# Changing an antibody interface against an AMP-binding enzyme C-terminal domain

The target was an AMP-binding enzyme C-terminal domain-containing protein from Actinomycetota, and the sequence used may be just one domain of it. The site combined parts of several helices with neighbouring loops and short stretches of strand.

Target sequence: MVQDRGLCSLDEEGRVTYHGRIKDMLKVGGENVAAVEIEGFLSHHPAIQLAQVVSAPDNKYVEVPAAFIQLKEGMSSTENEIIEFCKGQLSSFKIPRYVRFVTEWPMSATKIQKIRLREQIAAEIRG

Starting antibody Fv: VH: QVHLQQSGAELMKPGASVKISCKATGYTFTIGTMEWVKQRPGHGLEWLGEILPKVGIAHYNEKFKGKATFTTDTSSNTAYMQLSSLTSEDSAVYYCSRSDFRKKFSYWGQGTSVTVSS VL: DIVMTQATPSIPVTPGESVSISCRSNKSLLDYLGDNELYWFLQRPGQSPRLLIFRASNRASGVPDRFSGSGSGTAFTLRISRVEAADVGIYFCLQDVSLPPTFGAGTKLELK

Folding the sequences together gives this model.
Amino acid sequence: MVQDRGLCSLDEEGRVTYHGRIKDMLKVGGENVAAVEIEGFLSHHPAIQLAQVVSAPDNKYVEVPAAFIQLKEGMSSTENEIIEFCKGQLSSFKIPRYVRFVTEWPMSATKIQKIRLREQIAAEIRG
Amino acid sequence: QVHLQQSGAELMKPGASVKISCKATGYTFTIGTMEWVKQRPGHGLEWLGEILPKVGIAHYNEKFKGKATFTTDTSSNTAYMQLSSLTSEDSAVYYCSRSDFRKKFSYWGQGTSVTVSS
Amino acid sequence: DIVMTQATPSIPVTPGESVSISCRSNKSLLDYLGDNELYWFLQRPGQSPRLLIFRASNRASGVPDRFSGSGSGTAFTLRISRVEAADVGIYFCLQDVSLPPTFGAGTKLELK
């Protein structure tokens, strides 16, 4: 089961009453943040088709959010545009430090492999 | 254009519970968080917590955990805060607040006075 | 919790004067994006708080340019030039760099 994109393939409908486990948690400077909080907010961005949020390593905060974004067909955006979209709407520790754009998701069967995204951003930061 | 309309003043007995509403208009209710703030004379302003209506996730100030419970009804664009086991310490004005683009705490409800008396 | 200190509880002022209101924190308010998460509010008698300044130095919509914010890290200032009668009230600072967001105790601006 991909528990959905935030929780099981579904977030903006049918699952309004969903109270399932929040499995993707980040700890940003000691603050607990569910990835779905950030992903749910980003789904309101007019250019975003799908966002997946993972933790990225940080020397000061231990973890910071990293957002991987698939844009809608024909749309464009930048890392800074996405970050600025979040400012004022999310608490500062929930705002993605890093934004990366993808055209293909790392998949296992029908499930997005967030571990691969986490590995990608961690390697970028080290390298 | 953003407007937050809170429910009216409440006079409550100790030990009871009260539920305060905050109806939002002029923006997409599920964007961003709804904040709750307590103001008592002599104690200033205290953040109670926040809820993200999109997914129903709340963060509470540890001081008020177990005292306050946040819910939302997205069909009516209304946020709720329930205060349980009321004592005189809960007598205060309670505000809901939300952000405008880039400006957190931009809009505030008019406040709901809760008075707990014996 | 981050402690926000407004050392001056009240400032008497004559209309037309300029005034500065101070706010200090016991920890840096700088976030990992390089913004200082410091906010200023005015609460006039009988009213809800009104956002004046967000992220230390940015004026909120409808706030006159005679209000300005400055500072970084742990020390912040709200400056009001040419104070008007409508500016009386209590000014609060707030940090939102970590949970729980915390307010200063307020500085009351009152006419002499």

Every structure and every verdict on binding here came from computation, and none was measured. Residues are numbered sequentially along each chain, without an antibody numbering scheme.

## Heavy-chain contacts from target K94 to H44

Round 1 made heavy-chain E50W in CDR-H2, where the glutamate had formed a salt bridge with target K94. My reading of the prediction was that E50W greatly weakened binding, and it was dropped. The variant could not be placed reliably on the target. Trading the lysine's charge partner for a bulky neutral ring was the likely cause.

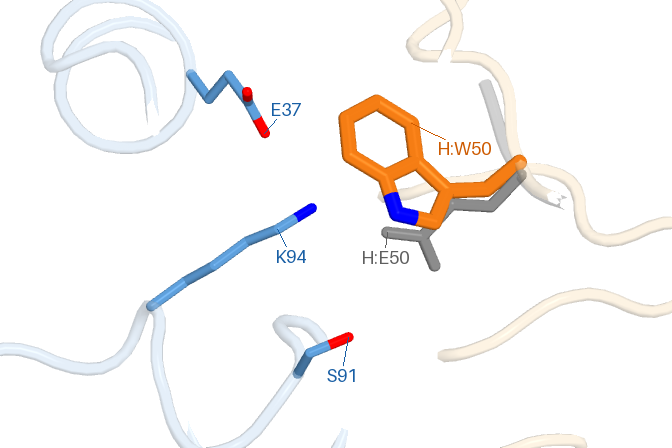
Heavy-chain E50W laid onto the earlier pose, with the old side chain gray, the new one orange, and target E37, S91 and K94 blue. In every panel, a dashed line is a polar contact in that particular model; some don't hold up in repeat predictions, and the text doesn't count them.

Round 2 tried heavy-chain S99D in CDR-H3. The serine had hydrogen-bonded to the backbone of target G88 and rested against Q89. Against the best design so far, the computed outcome was strongly negative for binding. No dependable complex emerged, though a larger, charged group would plausibly fit poorly so close to the target's backbone.

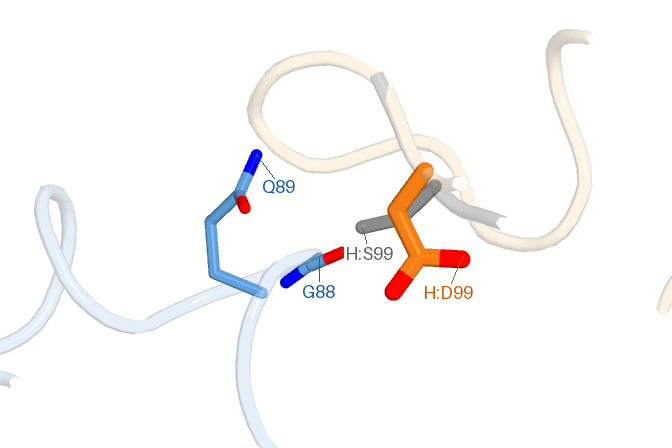
Heavy-chain S99D with target G88 and Q89.

Round 3 moved next door with heavy-chain D100Y, replacing an aspartate that only grazed target G88 and Q89. On evaluation, D100Y badly hurt predicted binding. Its placement was uncertain, and the faint original contacts did not explain the loss. The ring may have crowded the interface or reshaped CDR-H3.

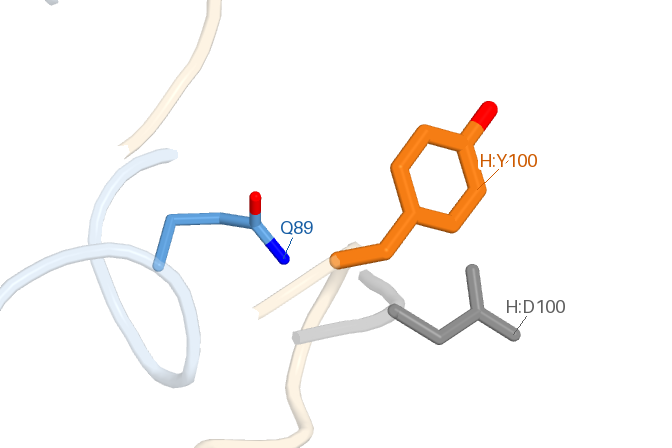
Heavy-chain D100Y with target Q89.

Round 4 introduced heavy-chain G32W in CDR-H1, where the glycine lay just within reach of target F41 and Q89. Carrying G32W, the antibody was predicted to bind far worse than the best design so far, still the starting sequence. There was no trustworthy structure to inspect. Probably the position had no room for tryptophan, or the loop needed glycine's backbone freedom.

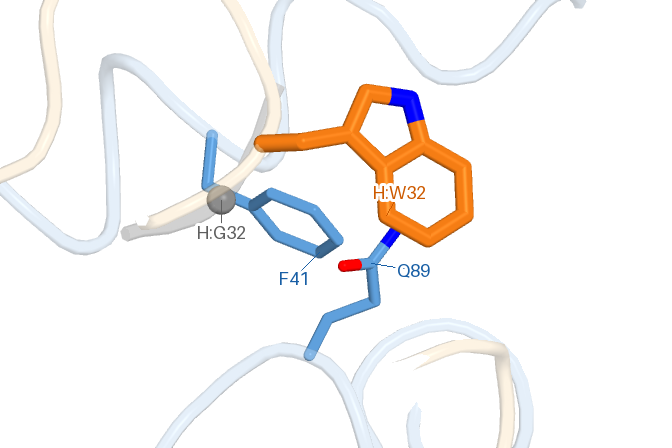
Heavy-chain G32W with target F41 and Q89.

Round 5 made heavy-chain I31F in the same loop, at an isoleucine that leaned on target H44. My expectation from the model was that I31F strengthened binding, and it was carried forward. The phenylalanine kept target H44 and also reached F41, F85 and Q89. Its ring seemed to suit this largely aromatic patch well enough to outweigh two losses: the hydrogen bond from heavy-chain T30 to target H44, and the packing of light-chain R55 against target K87.

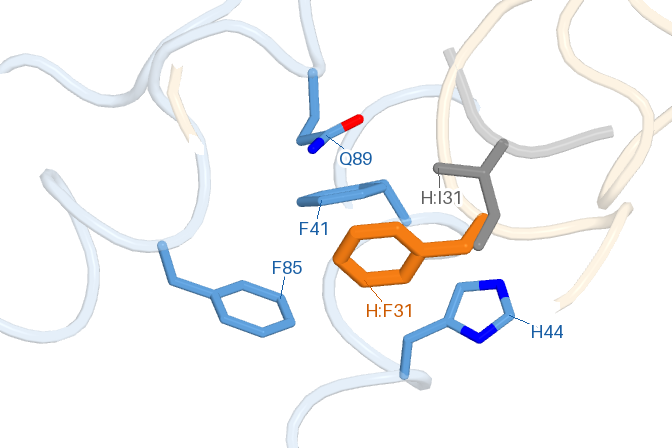
Heavy-chain I31F with target F41, H44, F85 and Q89.

## Heavy-chain contacts at target S91 and E37

Round 6 tried heavy-chain K104N in CDR-H3. The lysine had lain against target G88 and hydrogen-bonded to S91. Computed against the best design so far, K104N came out heavily negative for binding, with no reliable bound arrangement. Asparagine can form hydrogen bonds, but was probably too short to make both contacts.

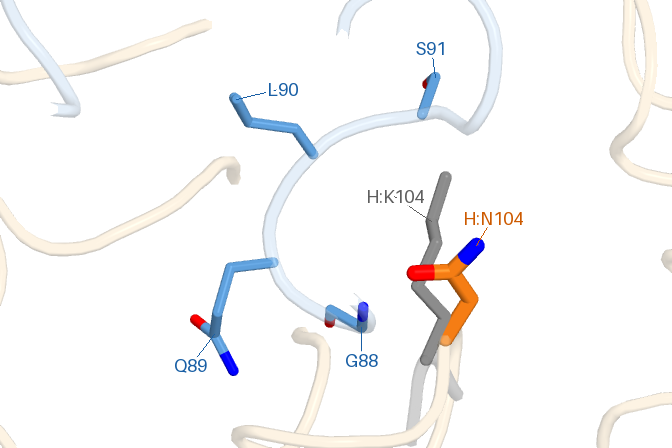
Heavy-chain K104N with target G88, Q89, L90 and S91.

Round 7 made heavy-chain L52K in CDR-H2, where the leucine had packed against target E37. Binding was modelled for L52K, which hurt it severely. The complex was too uncertain to show new contacts. A lysine might have paired with that glutamate, but target K94 was also close, so repulsion or the cost of burying a charge may have dominated.

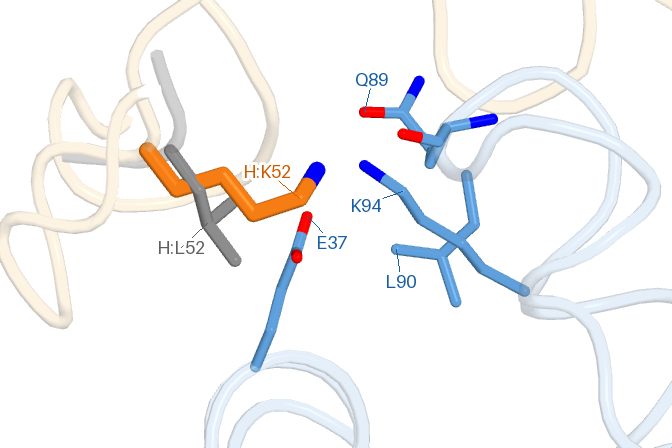
Heavy-chain L52K with target E37, Q89, L90 and K94.

## Light-chain CDR-L1

Round 8 introduced light-chain Y32T. The tyrosine had nestled among target Y61, V64, F93, I95 and R97, hydrogen-bonding to the backbone of S92, F93 and I95. With Y32T, the antibody was expected to bind much worse than the best design so far.

Threonine managed only contact with target Y61 and a hydrogen bond from its own backbone to R97. Farther away, heavy-chain H59 lost its packing against target E37 and its hydrogen bond to K94, while heavy-chain E50 came close to the like-charged target E37. I inferred that the tyrosine both filled a pocket and steadied the whole Fv.

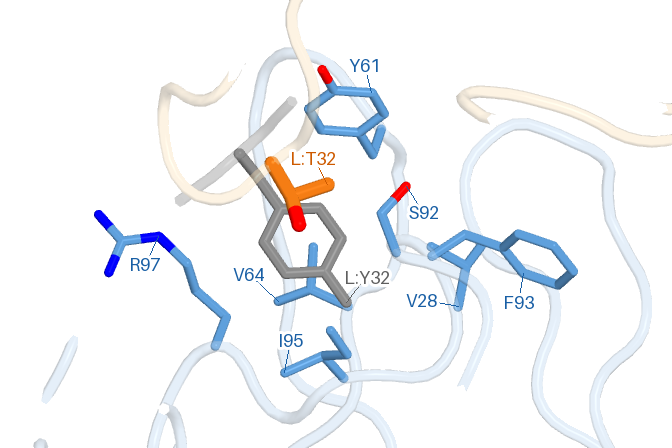
Light-chain Y32T with target V28, Y61, V64, S92, F93, I95 and R97.

## Heavy-chain CDR-H3 along target E84 to S91

Round 9 tried heavy-chain R102L. The arginine had made a salt bridge with target E84 and a backbone-to-backbone hydrogen bond with K87. I took the prediction to mean that R102L weakened binding, and it was set aside. Leucine merely brushed target K87, G88 and Q89, so the loss of both polar links was the likely cost.

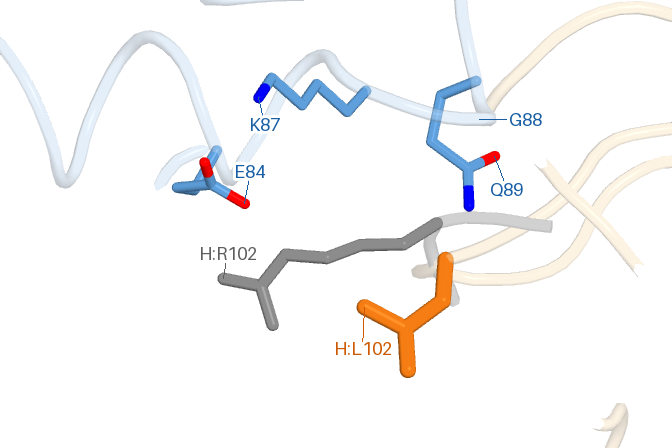
Heavy-chain R102L with target E84, K87, G88 and Q89.

Round 10 made heavy-chain K104T, at the lysine touching target G88 and S91. The computed result, relative to the best design so far, was sharply negative for binding. As with asparagine, no credible placement emerged. Two short polar replacements faring alike suggested that lysine's reach, its charge or both mattered.

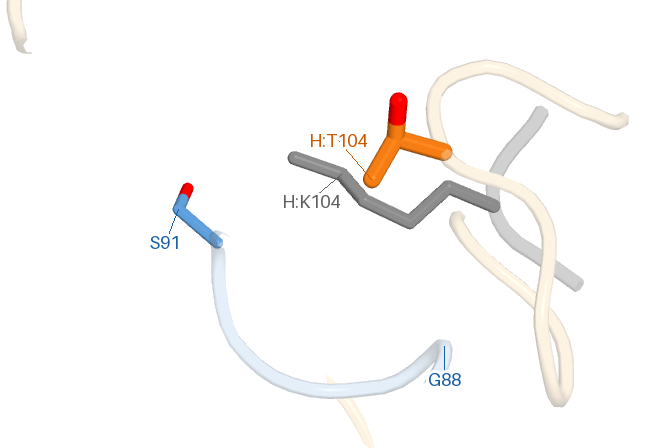
Heavy-chain K104T with target G88 and S91.

Round 11 introduced heavy-chain D100N, where the aspartate now only skimmed target Q89. When evaluated, D100N did not appreciably help or hurt predicted binding, and it was not kept. Asparagine skimmed the same residue, and heavy-chain S99 regained a hydrogen bond to the backbone of target G88. Set beside D100Y, this suggested that size mattered more than charge here.

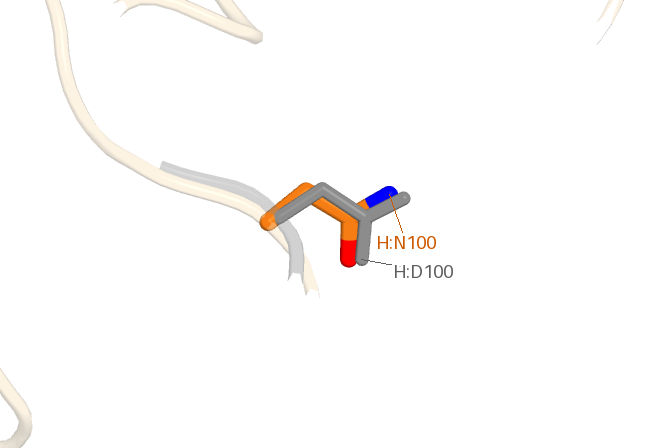
Heavy-chain D100N, with no target residue near enough to be drawn.

## Light-chain CDR-L3

Round 12 tried light-chain L99E. The leucine had touched target E31 and F93, with its backbone hydrogen-bonded to E31. Carrying L99E, the antibody was predicted to bind better than the best design so far, and the change joined heavy-chain I31F.

The glutamate preserved the backbone bond and the contact with target F93, and light-chain S98 gained a hydrogen bond to target E31. That bond may have helped, but the new carboxylate also sat near the like charge of target E31, so the contacts explained the gain only partly.

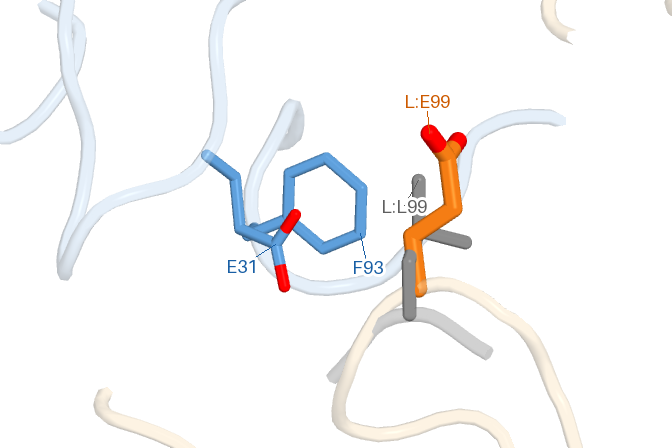
Light-chain L99E with target E31 and F93.

## Heavy-chain CDR-H3 around target K87 and Q89

Round 13 applied heavy-chain R102L to the updated design. Here the arginine paired with target E84 but also lay near the positive K87. My reading this time was that R102L greatly weakened predicted binding. Leucine packed against target K87 and shared a backbone-to-backbone hydrogen bond with it, which apparently could not replace the salt bridge.

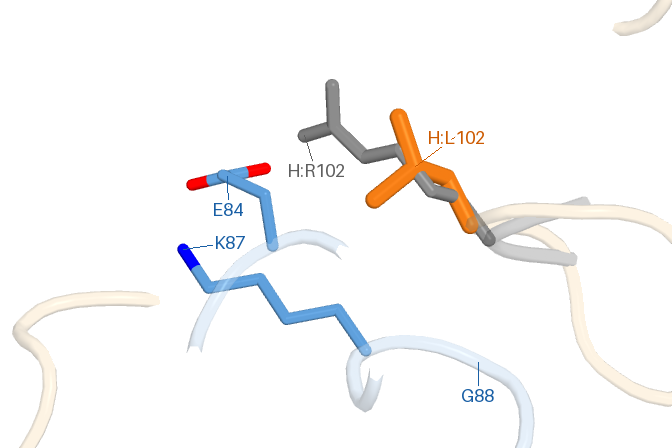
Heavy-chain R102L with target E84, K87 and G88.

Round 14 made heavy-chain S99G, at a serine then hydrogen-bonded to target Q89. Computed against the best design so far, the outcome was strongly positive for binding, and S99G was kept.

Glycine itself hardly met target G88 and Q89. However, heavy-chain T33 gained a backbone-to-backbone hydrogen bond with target Q89, heavy-chain T30 recovered its bond to target H44, and light-chain Y32 reached target P65. Removing the side chain may have let the surfaces settle closer, which would also fit the poor showing of S99D.

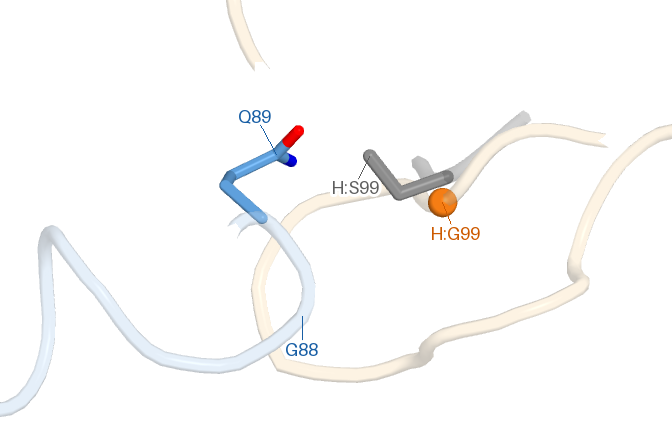
Heavy-chain S99G with target G88 and Q89.

## The whole interface

The best design overall carried heavy-chain I31F+S99G and light-chain L99E. It was predicted to bind far better than the start, with a confidently modelled interface.

Final sequence: VH: QVHLQQSGAELMKPGASVKISCKATGYTFTFGTMEWVKQRPGHGLEWLGEILPKVGIAHYNEKFKGKATFTTDTSSNTAYMQLSSLTSEDSAVYYCSRGDFRKKFSYWGQGTSVTVSS VL: DIVMTQATPSIPVTPGESVSISCRSNKSLLDYLGDNELYWFLQRPGQSPRLLIFRASNRASGVPDRFSGSGSGTAFTLRISRVEAADVGIYFCLQDVSEPPTFGAGTKLELK

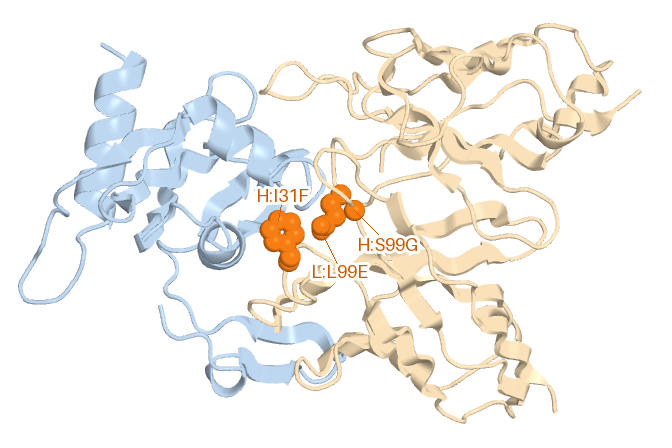
The final complex, with the target pale blue, the antibody pale orange and the side chains that differ from the start as orange spheres.

For this target, the predictions favored two aromatic anchors: tyrosine at light-chain 32, reaching the backbone around target F93, and phenylalanine at heavy-chain 31, against target F41, H44 and F85. They also favored an acid at heavy-chain 50 for target K94, arginine at heavy-chain 102 for target E84, and a long lysine at heavy-chain 104 for target G88 and S91. Leucine was preferred to lysine at heavy-chain 52, and glutamate to leucine at light-chain 99, the latter for less clear reasons.

Near target G88 and Q89, the predictions favored leaving room, with glycine at heavy-chain 32 and 99 and aspartate or asparagine at heavy-chain 100. They argued against adding bulk beside that loop, shrinking the light-chain tyrosine, or exchanging either heavy-chain salt bridge for a hydrophobic side chain.